The target was NADH pyrophosphatase from Actinomycetes.

Target sequence: MTVEELKTAVPRVQLVIGIIRRGNEILLVQESLGANGEILWSLPGGGVEDGELMHEALRREIQEETGLLIGDPVRTAFLMHIDSEQYPSALAVAFEIDEWSGSVAPGDDDIKQAAFFTLSDALKLLGELDSATQREPIVGYLTGGAAPGTTWLYRNRGKVETLVARW

Starting binder sequence: ELKRDNMNPEEVAELIRRERPGFKVRVSDEGRLEFETEDGIVVAERWRFRNFPKTLLLILFLRDEDTGEEFIQRVFVKDVR

The two are predicted to dock like this:
Amino acid sequence: MTVEELKTAVPRVQLVIGIIRRGNEILLVQESLGANGEILWSLPGGGVEDGELMHEALRREIQEETGLLIGDPVRTAFLMHIDSEQYPSALAVAFEIDEWSGSVAPGDDDIKQAAFFTLSDALKLLGELDSATQREPIVGYLTGGAAPGTTWLYRNRGKVETLVARW
Amino acid sequence: ELKRDNMNPEEVAELIRRERPGFKVRVSDEGRLEFETEDGIVVAERWRFRNFPKTLLLILFLRDEDTGEEFIQRVFVKDVR
């Protein structure tokens, strides 16, 4: 690796996100998300590790964050591909989960709380996320404003977030 | 202040090796991160963690020792435990 290659190396991350329902309620986790440790509610999930398929990573992350044991995904809710100045390539996949068991018990040291919220309350809490890139795919799926499996492509520069395409 | 901003340099180097095995990093006697490349040494004397949804983002403030050029690099840290 040369100096130029180190300078231009592009970090890549694959993320999985779970949409877990109890009746008309949706599971959210409260975690530190802001640059200064701001505490916000979001969907549970995390990074895919080497040697994991996406559903394996999701099962691990949900158990770590909430204590719940989930079944296999029943559908892809949405995908996000984000190119930004801070992380030029991020791919996130959200899955709908119909079967789960256990009682909510936050176990990750970054997770302050985990709880089910009505759709209305969940949308209010998710609306507090700073980034439209984070809010729009989730809200689109949960409200029916976007079809299941929609791919959202963003290019973000500075404070400008641009939805380049949505398929 | 996030407590991860107080990690010692060797702990940070281990995260970098784990998450970006292509980066050949060591810690100097002065506590700098030194990245060995085919055509020079790049150093970081400071770094910063930022929260990123479901992960951490480690921001490295780098300088090419030969040219003095400064730039940043980013490492996603999937698990700090």

All structures and binding outcomes below were predicted from models of the interface, not measured.

## Candidate 1: position 50

Changing R to Y at position 50, in strand 4 of the binder, improved the modelled interface. The arginine had made no consistent contact with the target, whereas the tyrosine lay against target G34, A35 and Y87. Next to it, binder N51 gained a backbone-to-backbone hydrogen bond with target G34, and binder P53 met target L33. The broad ring probably helped seat this segment. This candidate became the working design.

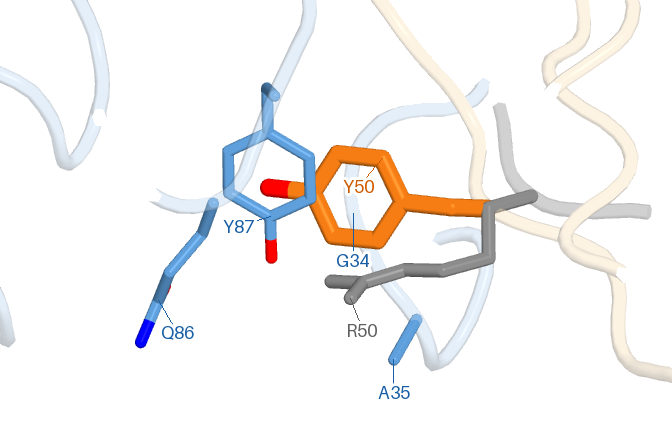
R to Y at binder position 50 beside target G34, A35, Q86 and Y87, with the old side chain in gray, the new one in orange and target residues in blue. The close-ups each come from a single predicted structure, whose polar contacts are dashed; only those that persist from model to model count as bonds in the text.

## Candidate 2: positions 1 and 59

With E to K at loop position 1 and I to E at position 59 in strand 5, the binder was predicted to bind far better. Position 1 had no lasting target contact in either form, and binder E59 only grazed target Y87. Binder Q73 gained a hydrogen bond to the backbone of target K7, while binder D64 and R74 lost some packing. These shifts did not explain so large a gain, and neither substitution was tested alone. Both were carried forward.

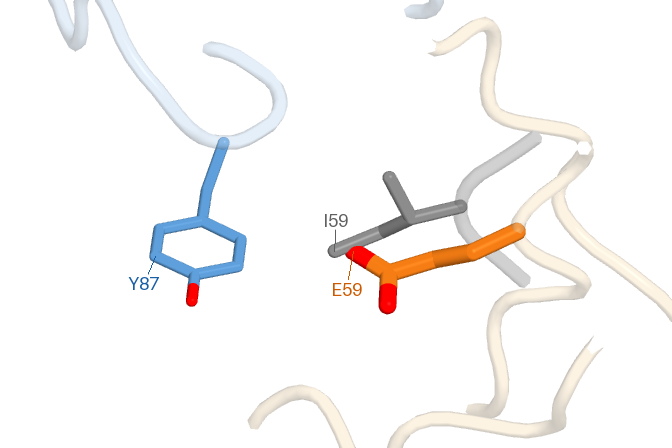
I to E at binder position 59, near target Y87.

## Candidate 3: position 53

The substitution of P to G at loop position 53 underperformed the working design in silico by a wide margin and was dropped. Proline had rested on target L33, but glycine only brushed that area. Binder Y50 and N51 also lost contacts around target L33 and G34. Proline restricts the backbone and glycine frees it, so the loop may have lost its shape along with a nonpolar contact.

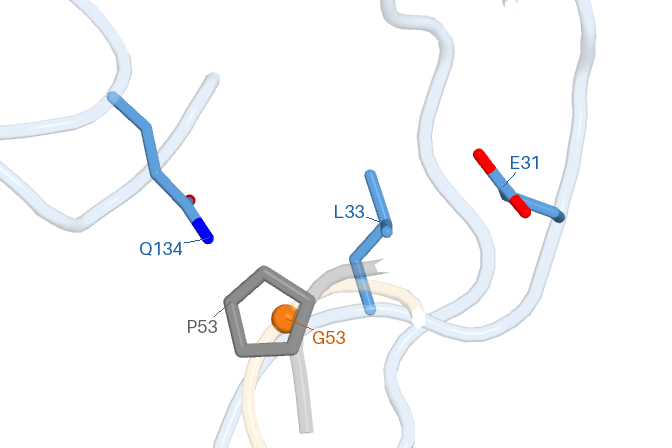
P to G at binder position 53, with target E31, L33 and Q134.

## Candidate 4: position 51

In strand 4, N to K at position 51 was predicted to impair binding and was not kept. Lysine formed a salt bridge with target E31, reached target D110 and preserved the backbone pairing with target G34. However, asparagine's packing and additional hydrogen bond to G34 disappeared, as did a backbone hydrogen bond from binder K54 to target E31. The new charge pair apparently did not compensate.

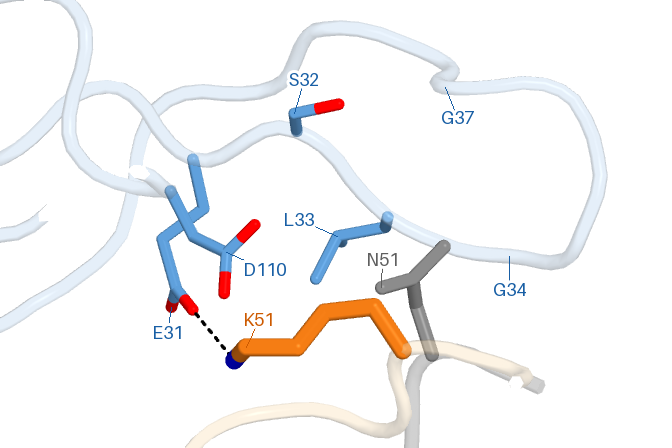
N to K at binder position 51, among target E31, S32, L33, G34 and D110.

## Candidate 5: positions 39 and 81

The modelled interface deteriorated after two loop substitutions, D to F at position 39 and R to H at position 81. Binder D39 had touched target T2 and V3 and hydrogen-bonded to the V3 backbone, while phenylalanine found no stable partner. The shorter histidine largely gave up arginine's contact with target D109. Either loss could have mattered, and neither substitution was retained.

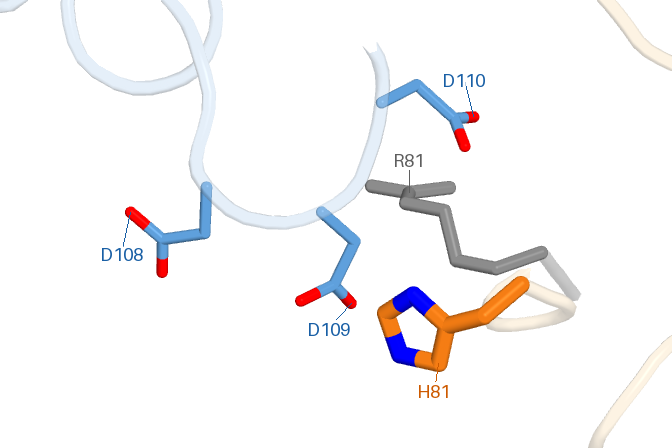
R to H at binder position 81, beside target D108, D109 and D110.

## Candidate 6: positions 62 and 81

A candidate combining L to R at position 62 in strand 5 with R to K at position 81 was predicted to bind far worse and was discarded. It could not be placed reliably on the target, so its contacts were unknown. Previously, binder R81 had touched target D109, and binder L62 had no regular target contact. A charge at position 62 may have disturbed the binder's own packing, but the two effects could not be separated.

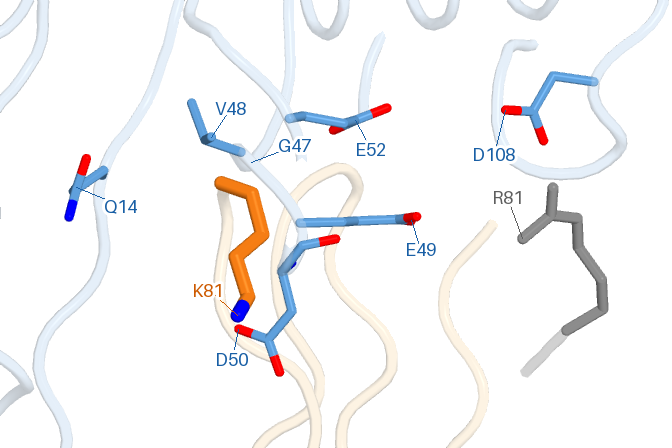
R to K at binder position 81, overlaid on the working design's pose near target E49, D50, E52 and D108.

## Candidate 7: positions 50 and 54

Together, Y to M at position 50 and K to Y at loop position 54 greatly underperformed in silico. Of tyrosine's partners, methionine kept only target A35. Binder Y54 lay against target L15, I17 and G45 and hydrogen-bonded to target S42, but lacked lysine's salt bridge to target E31 and its bond to the target L43 backbone. Losing the ring at one site and the charge at the other were both plausible causes. The working design stood.

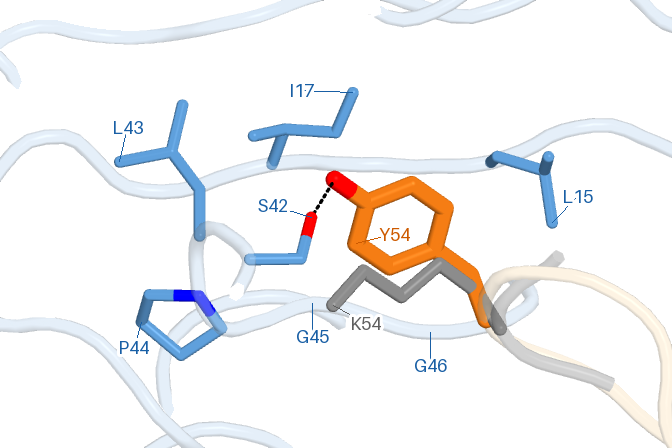
K to Y at binder position 54, with target L15, I17 and S42 through G46.

## Candidate 8: position 50

On its own, Y to S at position 50 was predicted to impair binding severely. Serine held none of the ring's contacts with target G34, A35 and Y87, and binder N51 lost its hydrogen bonds to target G34. A small polar side chain seemed unable to span the gap or support its neighbor. Tyrosine stayed.

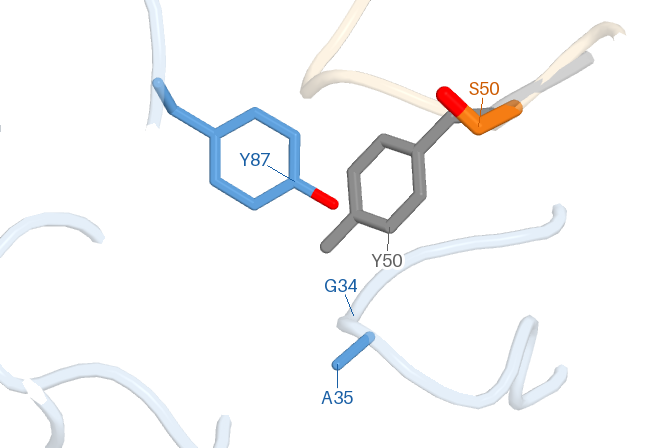
Y to S at binder position 50, facing target G34, A35 and Y87.

## Candidate 9: position 50

The candidate with Y to F at position 50 was predicted to bind worse and was set aside. Phenylalanine reached the same target residues, G34, A35 and Y87, although binder F71 and Q73 lost distant contacts with target L6 and K7, respectively. The penalty was milder than with serine, suggesting that the ring supplied much of tyrosine's value. The local contacts did not show why the hydroxyl helped.

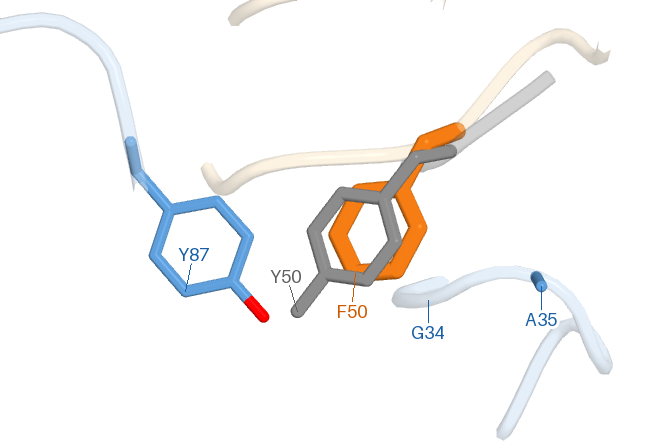
Y to F at binder position 50, with target G34, A35 and Y87.

## Candidate 10: positions 35 and 78

When F to Y at position 35 in strand 2 was paired with K to L at loop position 78, the modelled interface deteriorated sharply. Binder Y35 still touched target L6, but binder V42 and Q73 lost contacts along the target's N-terminal segment. Leucine met target G47 and E49 without supplying a positive charge, and binder D79 now sat near the similarly acidic E49. Repulsion there, or a hydroxyl in a nonpolar patch, could have been responsible. Neither substitution was kept.

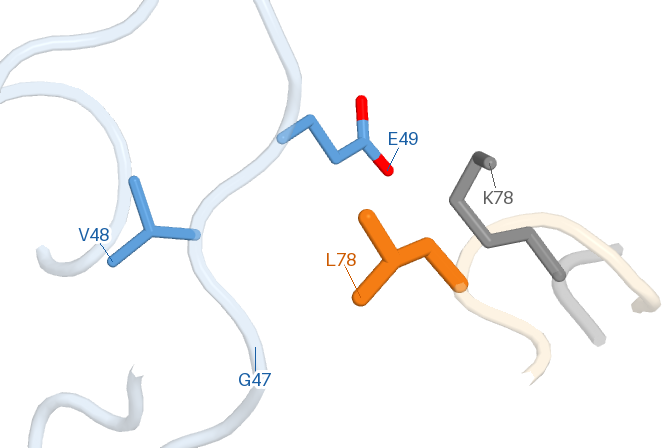
K to L at binder position 78, beside target G47, V48 and E49.

## Candidate 11: position 78

Predicted binding was essentially unchanged by K to R at position 78. Arginine maintained lysine's contact with target E49 and added a salt bridge to it. Exposed charge pairs often yield little because water competes for both partners, which may have applied here. The working design kept lysine.

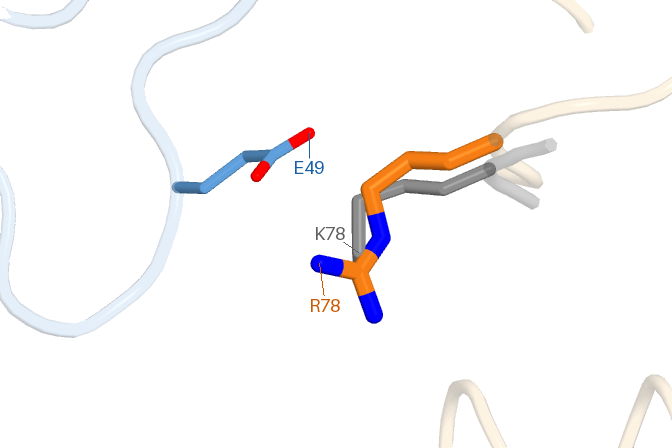
K to R at binder position 78, next to target E49.

## Candidate 12: position 52

The strand 4 substitution of F to M at position 52 underperformed heavily in silico and was rejected. Phenylalanine had rested against target P88, whereas methionine contacted target Y87 instead. Binder F71 also lost touch with target L6. Aromatic rings stack well on proline, and a flexible chain probably could not reproduce that fit despite being hydrophobic.

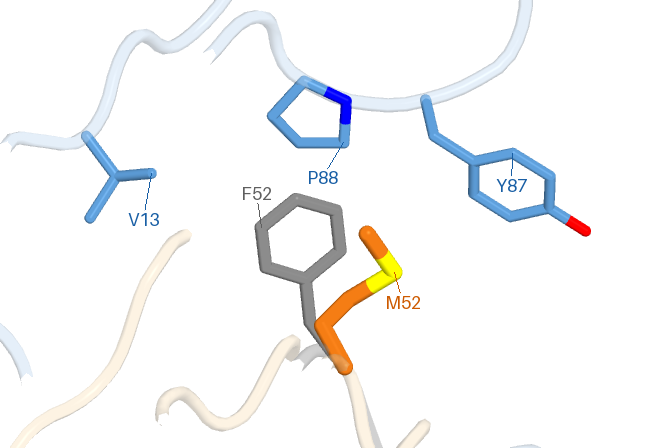
F to M at binder position 52, with target V13, Y87 and P88.

## Candidate 13: position 37

With T to V at position 37 in strand 2, the candidate roughly matched the working design in silico. The similarly shaped valine preserved contacts with target T2 and V3 and added target L6. Elsewhere, binder R20 gained a hydrogen bond to the target backbone and binder Q73 lost one. Shape appeared to matter more here than the hydroxyl, and threonine remained.

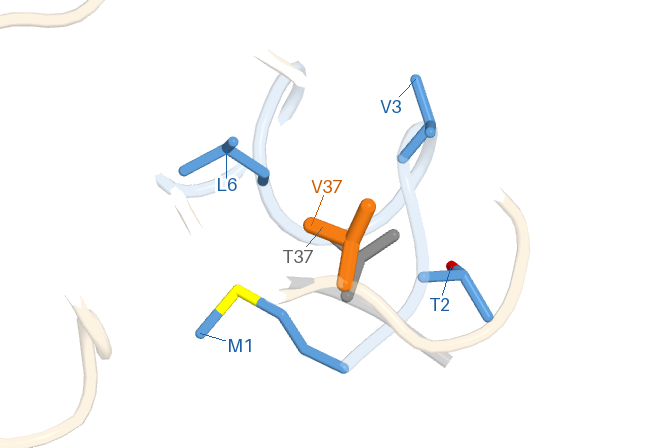
T to V at binder position 37, among target M1, T2, V3 and L6.

## Candidate 14: position 51

A large loss of binding was predicted for N to I at position 51, which was not adopted. Isoleucine still touched target S32 and L33 and paired with the target G34 backbone. Like lysine, however, it lost asparagine's other contacts with G34, and binder K54 again lost its backbone hydrogen bond to target E31. The heavier penalty may have reflected a branched, nonpolar side chain that offered no polar interaction in return.

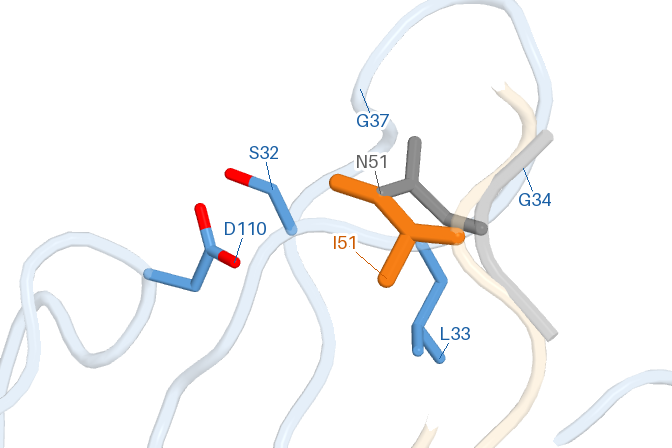
N to I at binder position 51, near target S32, L33, G34 and D110.

## Candidate 15: position 62

Introducing L to F at position 62 gave a candidate that was predicted to bind worse. Unlike leucine, the ring reached target L6, but binder V42 lost its contact with that residue, and binder F23 and Q73 lost contacts nearby. The added bulk probably displaced neighbors that already fitted the target's N-terminal segment. Leucine was retained.

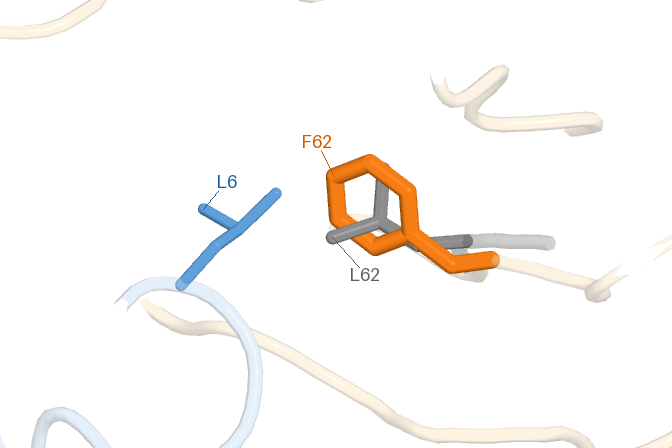
L to F at binder position 62, beside target L6.

## Candidate 16: position 52

The modelled interface deteriorated greatly with D in place of F, the F to D substitution at position 52. No dependable arrangement of the complex emerged, so new contacts could not be assigned. Aspartate removed the ring that had covered target P88 and introduced a charge. Together with the methionine result, this suggested a need for an aromatic side chain, and phenylalanine stayed.

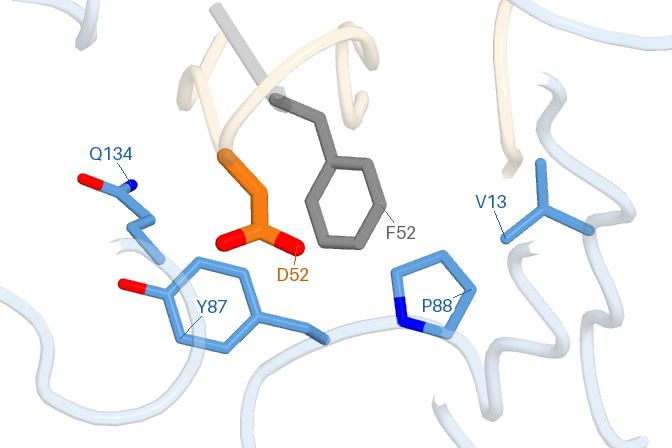
F to D at binder position 52, overlaid on the working design's pose with target V13, Y87, P88 and Q134.

## Candidate 17: position 76

In strand 6, F to A at position 76 far outperformed the working design in silico and was carried forward. Phenylalanine had contacted target P11, R12, V13 and P88, while alanine only skimmed P11 and V13. Elsewhere, binder R20 bonded to the target A9 backbone, and binder P53 and K54 reached target Q134 and L15, respectively. Some contacts were lost, including the additional hydrogen bond from binder N51 to target G34. The ring may have been a wedge whose removal let the surrounding interface settle.

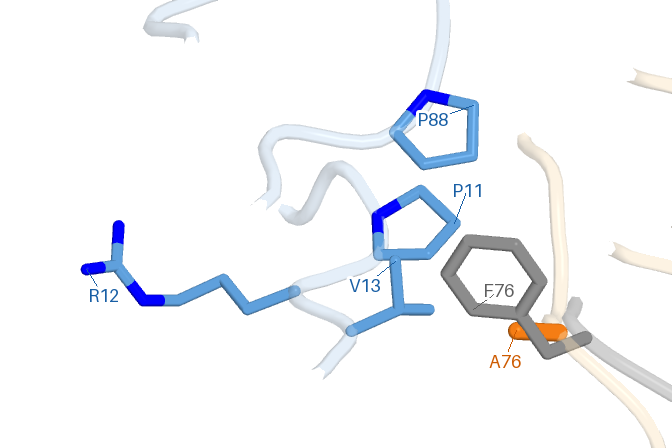
F to A at binder position 76, with target P11, R12, V13 and P88.

## Candidate 18: position 51

Repeated in the new working design, N to K at position 51 left predicted binding about the same and was not kept. Lysine again formed a salt bridge with target E31, touched target D110 and preserved the backbone pairing with target G34. Asparagine had already lost its other G34 contacts, so replacing it probably cost less than in candidate 4.

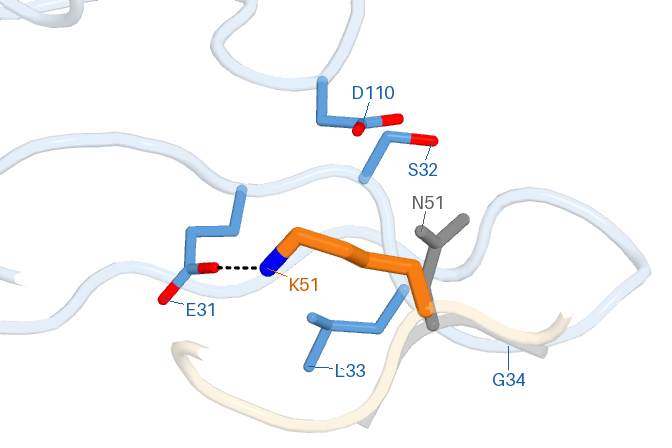
N to K at binder position 51, beside target E31, S32, L33, G34 and D110.

## Final design and target preferences

The best design was candidate 17, which was predicted to bind far better than the starting binder. It carried E to K at position 1, R to Y at position 50, I to E at position 59 and F to A at position 76.

Final binder sequence: KLKRDNMNPEEVAELIRRERPGFKVRVSDEGRLEFETEDGIVVAERWRFYNFPKTLLLELFLRDEDTGEEFIQRVAVKDVR

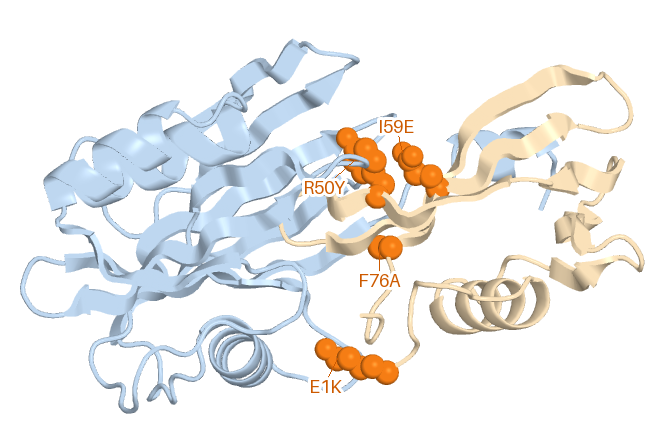
The final complex, with the target in pale blue, the binder in pale orange and side chains that differ from the start as orange spheres.

The predictions favored an interface anchored by binder positions 50 to 54. They preferred tyrosine at 50 against target G34, A35 and Y87, phenylalanine at 52 against target Y87 and P88, and a rigid proline at 53 on target L33. Asparagine suited position 51, where lysine matched it only alongside binder A76. Lysine at 54 paired with target E31, although its contribution was never isolated.

A second patch held the target's N-terminal segment through packing by binder F23, V42 and F71, hydrogen bonds from binder E38, D39 and Q73, and a salt bridge from binder E69 to target K7. Threonine and valine served about equally at position 37. Elsewhere, the models favored a small side chain at 76 and accepted either lysine or arginine at 78, opposite target E49.

The predictions argued against removing the rings at binder positions 50 and 52, placing glycine at 53 or isoleucine at 51, and using bulky phenylalanine at 62 or 76. An added contact or salt bridge was not sufficient by itself, and appeared to matter less than the fit of the surrounding interface.